Mutations in a minibinder against a GNAT family N-acetyltransferase

The target is a GNAT family N-acetyltransferase from Bacillota.

Target sequence: MELFISEAEIEDASMIIDYLNQVGGESDNLTYGLNECYLNEFEEMEVIQDFIGQENSLLLCGFIDDELVSLLSIQGEQKERLKHIGHFAITVKKEYWNMGIASMMMEEALEMIKETSLKVLDLEVKEDNLSAINLYKKFNFQEIGRYPQMFNVNQKYYDALLMNLYID

Starting binder sequence: MRLVRSGGLLSFELGTIRIRRGIVPNAPPDIRVYEAIDRETGRRYRIEVPADEDDEAAIEEFFRRL

Predicted complex (target, then binder):
């Protein structure tokens, strides 16, 4: 199996919607569940266009045999005082977990953003998602705080860890 | 062939064929990788461009020889 990493294009909108609706239902670790991407294709095209048009933003697709199996986003802040900050998220389809895909996606993304104004990436991760926490630590994300009760999963509340990567 | 910019990576269109630049982890560092799909037939192609060749020219030659 060979991973092909490419930036999202506007034509990927419908495929990305289907992807998000699937991965939301594959674990309790995301802020959204099964079929909770409510954007229509045109709205998603606009989201992709925003990523394309922002020098400090990145939307990467990971493909295996033309299937979208991973999505990585860095959404940069657009106000001048904040443009050094990007909000990071990564997912991988459950069928493809434990194949090093997330690591390969992160390695490429971190290389690509070296040419941007970004100095800080931040993320939130559910407190019991140990696999993701260990992955982020491997890439030098540092825990900076905790957001109490950020996740409500089946009427049980979980904290999020807040983690930052400092670039330079 | 038309050059189409998409984010930080270049892409190309050739008739009904959409061509996108990508990265294959662990590929030789001096090769640029493109994947193409013919939107009309669904046919897919992999195009590898050596470091010393022009991307657009190499892609045009690939499809000329099909």

Every statement about binding comes from a prediction, with structures and outcomes alike computed rather than measured.

Mutant 1. What does Gly7→Ser, in a binder loop, do to the starting design? Result: Computed binding is about the same. The glycine only grazes target Glu7 and Ile52, while the serine rests against Ile52, a small contact that apparently adds little. The starting design remains the current lead.

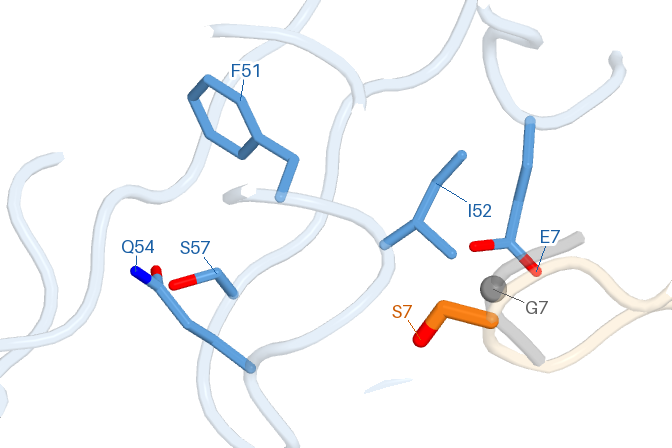
Gly7→Ser, with the old residue in gray, the new one in orange and target residues, including Glu7 and Ile52, in blue. The close-ups each come from a single predicted structure, whose polar contacts are dashed; some don't hold up in repeat predictions, and the text doesn't count them.

Mutant 2. How does Arg18→Val, in the binder's third strand, affect binding? Result: The mutant is predicted to bind more weakly and is set aside. Arginine forms salt bridges with target Glu9 and Glu11, whereas the short, neutral valine hardly reaches Glu11. The lost charge pairing is a likely cause, though other contacts change too, and binder Arg20 loses its hydrogen bond to target Ser6.

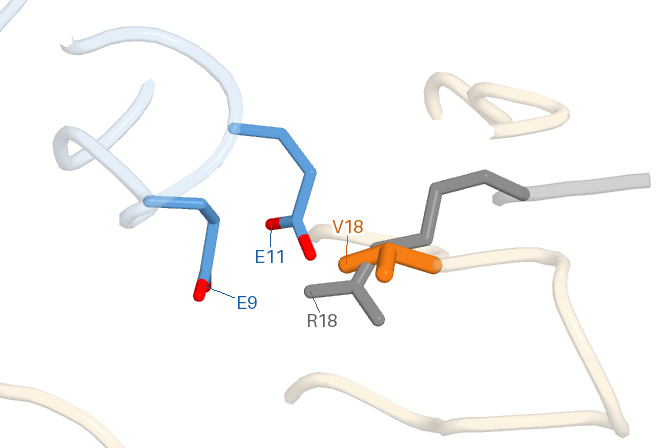
Arg18→Val beside target Glu9 and Glu11.

Mutant 3. What follows from Glu35→Arg in the binder's fourth strand? Result: Computed binding goes up, and this mutant becomes the current lead. Both side chains lie against target Phe4, but glutamate puts a negative charge near target Asp66, where arginine makes a salt bridge. Turning repulsion into attraction probably explains the gain. Binder Val24 also picks up contact with target Phe4.

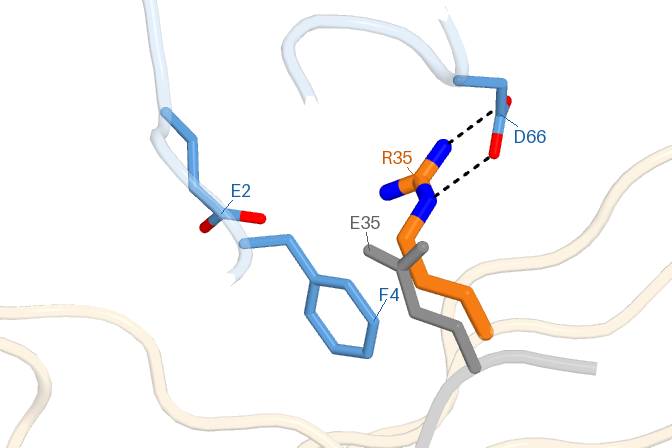
Glu35→Arg with target Glu2, Phe4 and Asp66.

Mutant 4. How does the current lead respond to the loop mutation Pro25→Phe? Result: Computed binding falls sharply, so proline stays. Proline nestles against target Leu3, Ile5 and Met104. Phenylalanine keeps the latter two contacts and makes a backbone hydrogen bond with Leu3, but binder Arg18 loses contacts with target Glu11 and Asp12, and binder Arg20 loses its bond to target Ser6. The rigid proline may hold the loop in a shape that serves the neighboring strand.

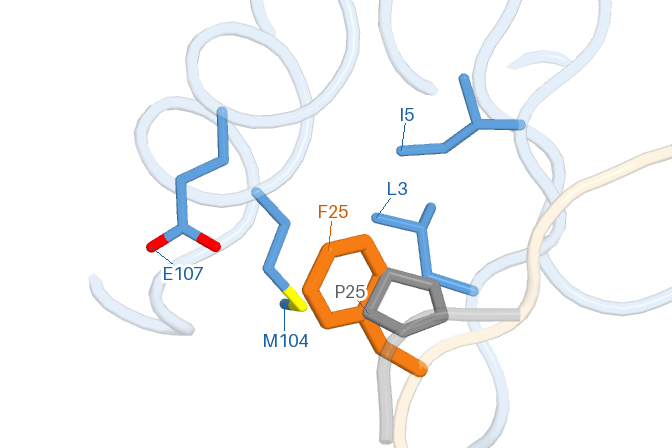
Pro25→Phe among target Leu3, Ile5, Met104 and Glu107.

Mutant 5. What is the effect of Arg44→His in the binder's fifth strand? Result: The mutation is predicted to be helpful and joins Glu35→Arg in the current lead. Arginine touches target Asp66 and forms a salt bridge with it; histidine stays in contact and forms a hydrogen bond instead. A more compact side chain may fit better, but the contacts alone do not explain the gain.

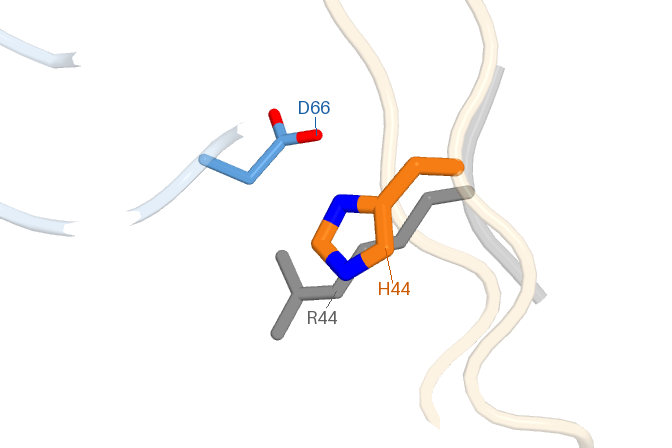
Arg44→His next to target Asp66.

Mutant 6. Does Ser6→Phe, in a binder loop, change the prediction? Result: Computed binding holds roughly level, and the mutation is not kept. In the current lead, the serine only brushes target Ala8 and Ile52. With phenylalanine the binder shifts position, the ring meets target Thr116, and binder Ser11 gains a hydrogen bond to target Glu9. The rearrangement brings no evident net benefit.

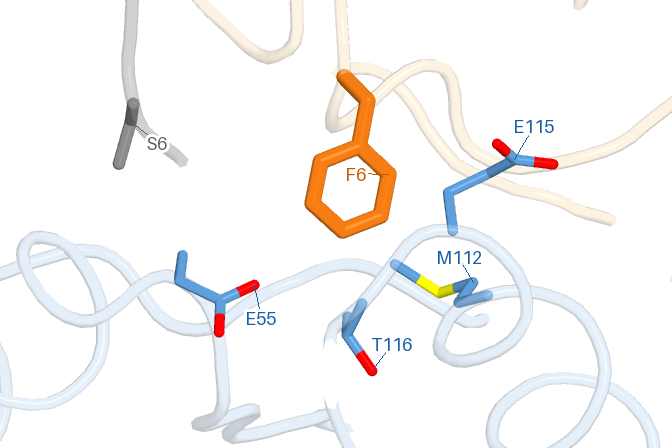
Ser6→Phe near target Met112, Glu115 and Thr116, with the old binder laid onto the new pose.

Mutant 7. What happens with Val24→Lys, in the loop after the binder's third strand? Result: This mutant is predicted to bind far more weakly and is dropped. Valine sits against target Glu2 and Phe4. Lysine still touches Phe4 and forms a salt bridge with Glu2, but the binder moves, and its Arg20 loses contacts with target Phe4 and Ser6. New salt bridges, here and elsewhere, seem unable to replace the fit of a compact nonpolar side chain.

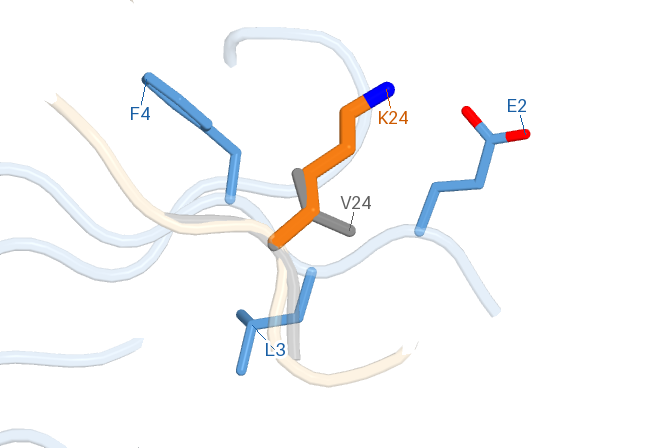
Val24→Lys alongside target Glu2, Leu3 and Phe4.

Mutant 8. How does the binder loop mutation Gly7→Met fare? Result: It is predicted to be harmless but offers no clear gain, so the current lead stands. Glycine scarcely meets target Ile52, while methionine lies along target Glu7, and binder Ser11 gains a hydrogen bond to target Glu9. As with serine, extra contact from this position seems to matter little.

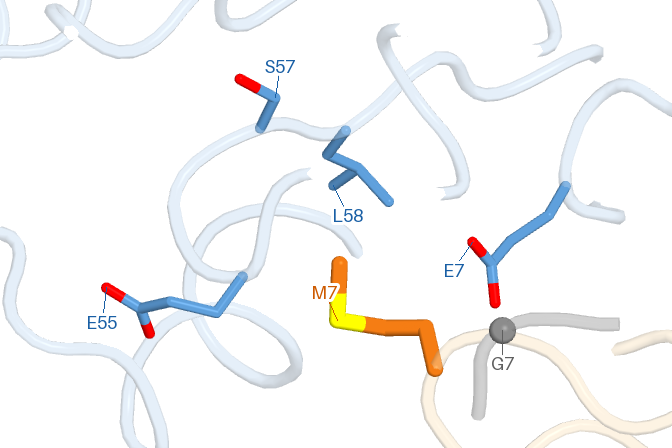
Gly7→Met near target Glu7, Glu55, Ser57 and Leu58, with the old binder laid onto the new pose.

Mutant 9. What does Arg35→Ser do in the binder's fourth strand? Result: Computed binding goes down, and arginine is retained. In the current lead, it forms salt bridges with both Glu2 and Asp66 of the target and touches Phe4. Serine keeps only the Phe4 contact, which suggests that the long reach and positive charge matter.

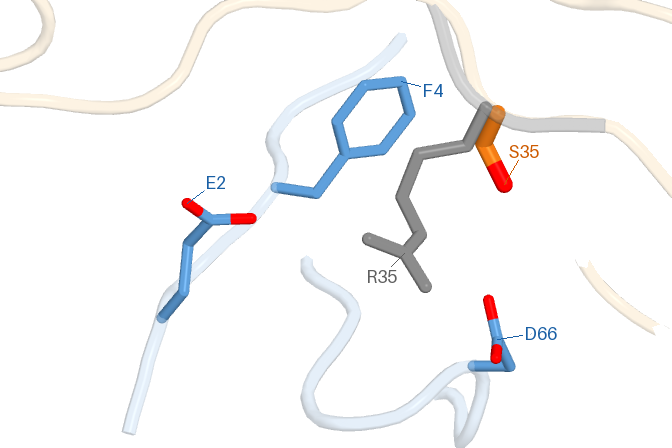
Arg35→Ser with target Glu2, Phe4 and Asp66.

Mutant 10. What about Arg35→Met at the same position? Result: The mutant is predicted to bind more weakly and is not carried forward. Methionine is long enough to contact target Phe63 as well as Phe4, but it cannot pair with Glu2 or Asp66. Since glutamate, serine and methionine all trail arginine, positive charge appears more valuable here than added nonpolar contact.

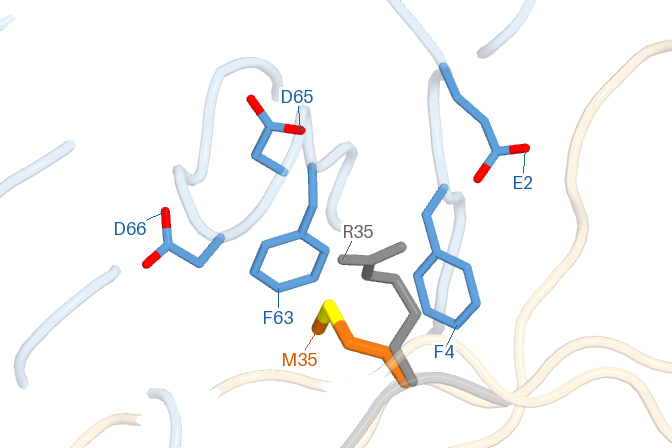
Arg35→Met among target Glu2, Phe4, Phe63 and Asp66.

Mutant 11. How does Gly22→Ala, just past the binder's third strand, turn out? Result: The mutation is predicted to be very harmful, so glycine stays. Glycine lies lightly over target Phe4, Ile5 and Ser6. The added methyl group presses against Phe4, and binder Arg20 loses its contacts with target Phe4 and Ser6, although it gains a salt bridge to Glu9. Even a small side chain may crowd this close approach between the chains.

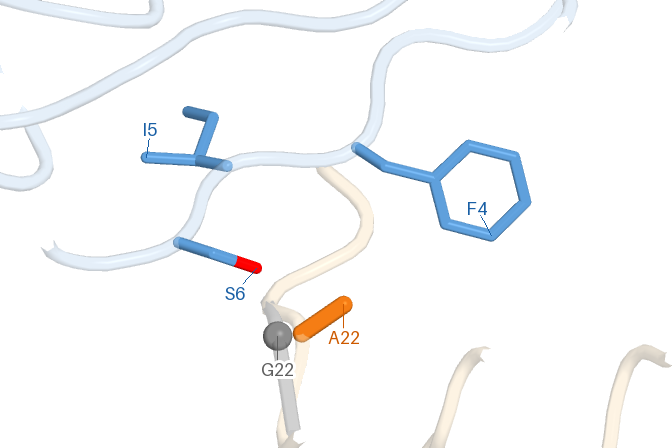
Gly22→Ala opposite target Phe4, Ile5 and Ser6.

Mutant 12. What comes of Ser6→Asn in the binder's loop? Result: Computed binding hardly moves, and the current lead is unchanged. Asparagine settles against target Ile52, where serine makes only glancing contact with Ala8 and Ile52. Together with the phenylalanine mutant, this suggests a tolerant position at the edge of the interface.

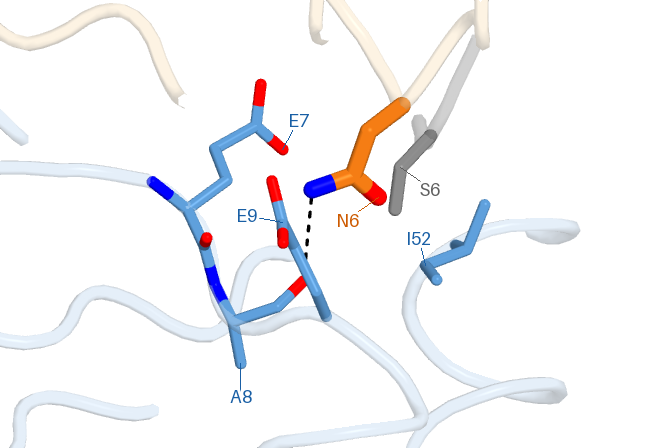
Ser6→Asn near target Glu7, Ala8, Glu9 and Ile52.

Mutant 13. Does Ile19→Val, in the binder's third strand, alter binding? Result: The mutant is predicted to bind about as well as the current lead and is not adopted. Neither side chain has lasting contact with the target, which probably explains why trimming a carbon matters little. Binder Glu13 no longer sits near the like charge of target Glu11, but no clear benefit follows.

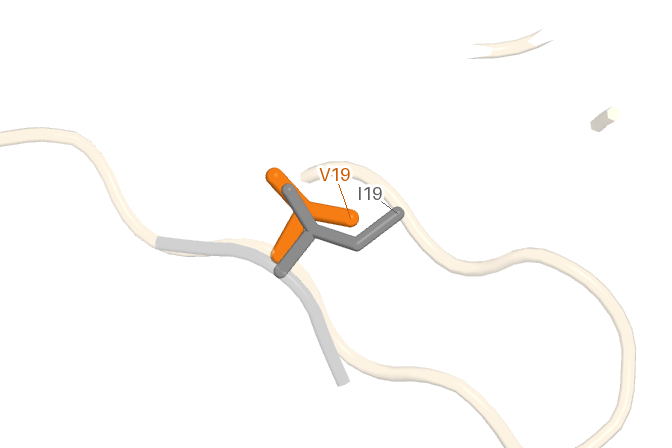
Ile19→Val, with no target residue close enough to be drawn.

Mutant 14. What is the outcome of Arg46→Trp in the binder's fifth strand? Result: Computed binding drops steeply, and the mutation is discarded. Arginine lies against target Glu2 and forms a salt bridge with it. Tryptophan contacts target Phe4 instead, while binder Ser11 gains a hydrogen bond to target Glu9. Neither appears to make up for the missing charge pair.

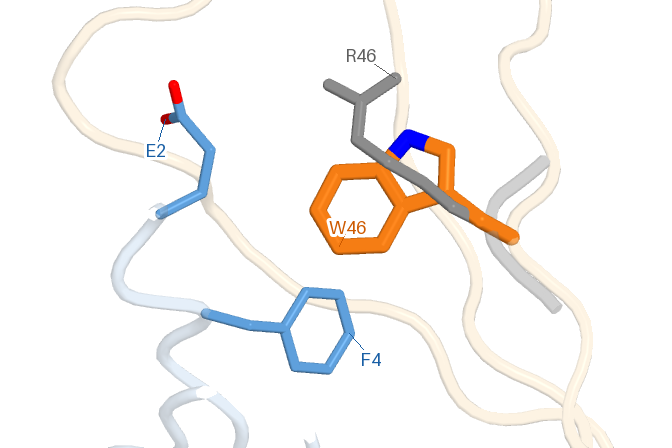
Arg46→Trp beside target Glu2 and Phe4.

Mutant 15. How does the binder loop mutation Gly8→Arg compare with the current lead? Result: The mutant is predicted to bind more tightly and takes over as the current lead. Glycine only skims target Glu7. Arginine lies along Glu7 and Leu58, forms a salt bridge with Glu7, and hydrogen bonds to it through its own backbone. It also bonds to the backbone of target Glu55 and Ser57. A long, positive side chain rich in hydrogen bond donors seems well matched to this patch.

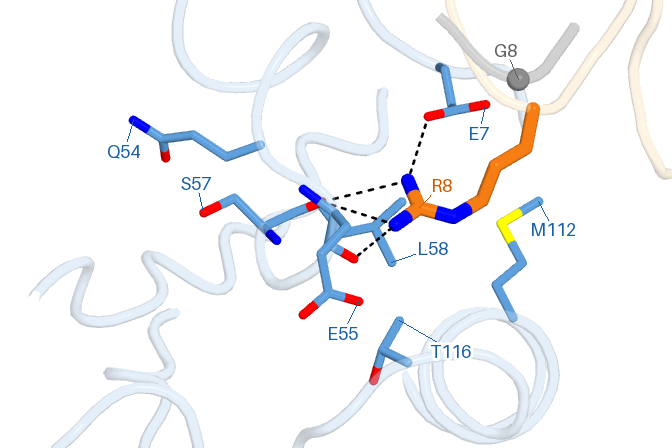
Gly8→Arg among target Glu7, Glu55, Ser57 and Leu58.

Mutant 16. What does Asn26→Val do in the loop between the binder's third and fourth strands? Result: It is predicted to be harmful and is left out. Asparagine makes faint contact with target Met104, and valine has no consistent contact at all. So small a change in contacts does not explain the loss.

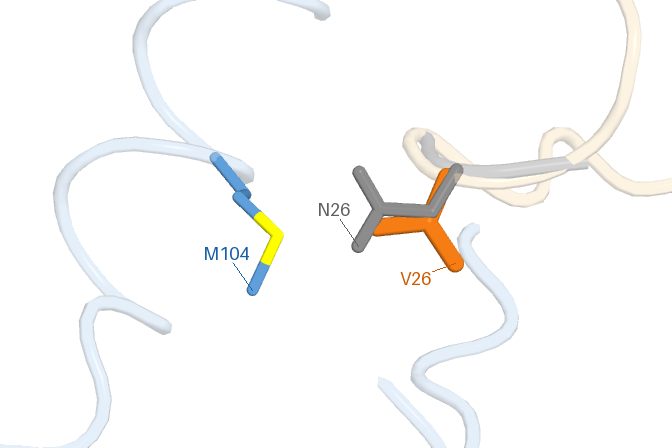
Asn26→Val near target Met104.

Mutant 17. How does Gly22→Ser fare in that same loop? Result: The mutant is predicted to bind much more weakly, and glycine again stays. Where glycine barely meets the target, serine contacts Phe4 and hydrogen bonds to Ser6. Among other rearrangements, binder Arg20 leaves target Phe4, and binder Arg8 loses hydrogen bonds to target Glu7 and Glu55. Alanine and serine together suggest that this position needs glycine's small size or backbone freedom.

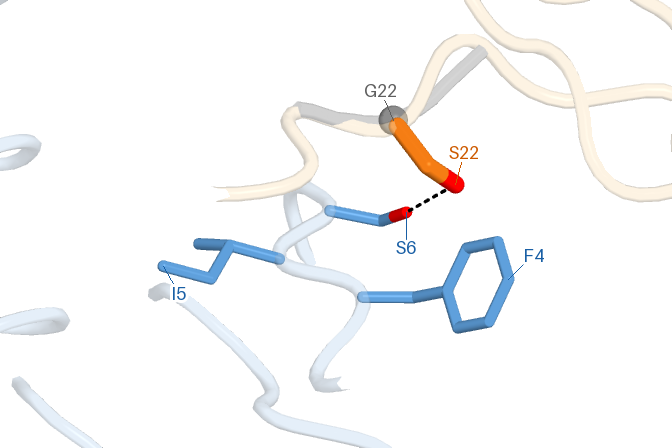
Gly22→Ser opposite target Phe4, Ile5 and Ser6.

Mutant 18. What is the effect of Val24→Asn, further along the binder's loop? Result: Computed binding goes down a long way, so valine is kept. Asparagine hydrogen bonds to target Glu2 but gives up valine's close fit against Glu2 and Phe4. Target Glu2 also loses its salt bridge with binder Arg35 and its packing with binder Arg46. As with lysine, a polar interaction seems a poor trade for valine's shape and nonpolar surface.

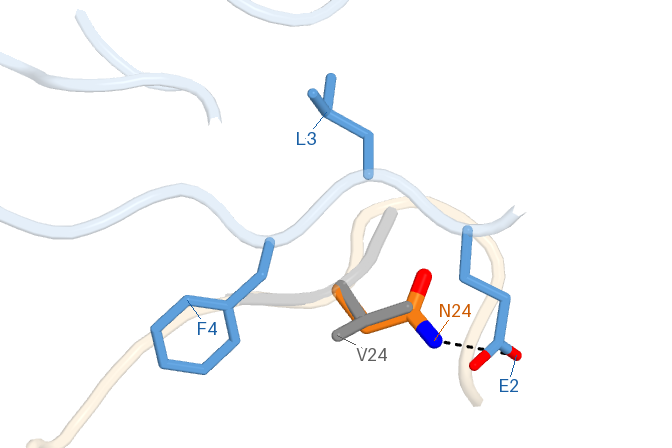
Val24→Asn alongside target Glu2, Leu3 and Phe4.

Mutant 19. What follows from Arg46→Tyr in the binder's fifth strand? Result: The mutation is predicted to be strongly harmful and is not kept. Tyrosine touches target Phe4 and Asp65 and hydrogen bonds to the Asp65 backbone, but the salt bridge with Glu2 is gone. Binder Arg20 also loses its hydrogen bond to target Ser6 and its contacts with Phe4 and Phe63. Both aromatic replacements point to a need for positive charge here.

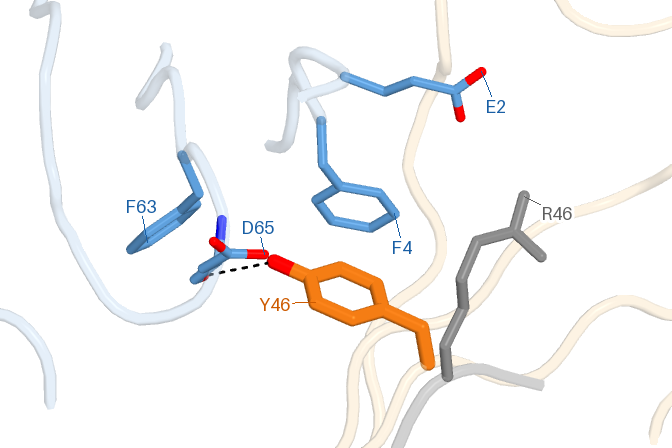
Arg46→Tyr with target Glu2, Phe4, Phe63 and Asp65.

The best design overall is mutant 15, which carries Gly8→Arg + Glu35→Arg + Arg44→His. It is predicted to bind far more tightly than the starting design, and its interface is modelled with confidence.

Final binder sequence: MRLVRSGRLLSFELGTIRIRRGIVPNAPPDIRVYRAIDRETGRHYRIEVPADEDDEAAIEEFFRRL

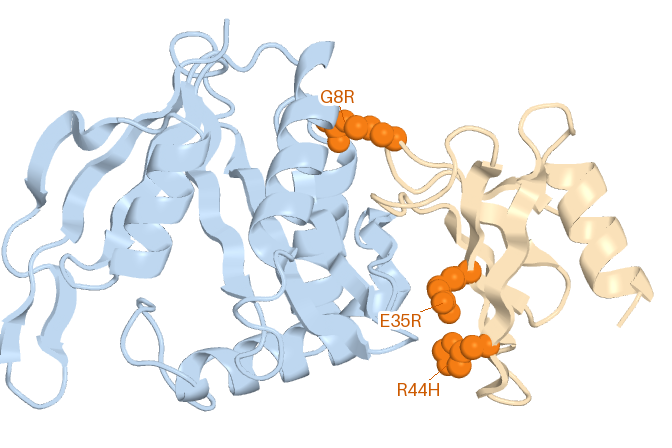
The whole final complex, with the target in pale blue, the binder in pale orange and the side chains that differ from the start as orange spheres.

Against this acidic site, the predictions favor well-placed arginines: binder Arg8 at target Glu7, Arg18 at target Glu9, Glu11 and Asp12, Arg35 between target Glu2 and Asp66, and Arg46 at target Glu2. Binder position 44 is the exception, with histidine preferred to arginine beside target Asp66. Binder Arg20, which reaches target Phe4, Ser6, Glu9 and Asp12, and binder Ile23, whose backbone pairs with target Ile5, also look central, though neither is tested by mutation.

Along target residues Glu2 to Ser6, the predictions favor a compact binder loop, with glycine at 22, nonpolar valine at 24 and proline at 25, followed by asparagine rather than valine at 26. Binder positions 6, 7 and 19 tolerate the replacements tried. The changes to avoid, by these predictions, are a side chain at 22, a polar or charged residue at 24, a bulky aromatic ring at 25, and loss of the positive charge at 18, 35 or 46.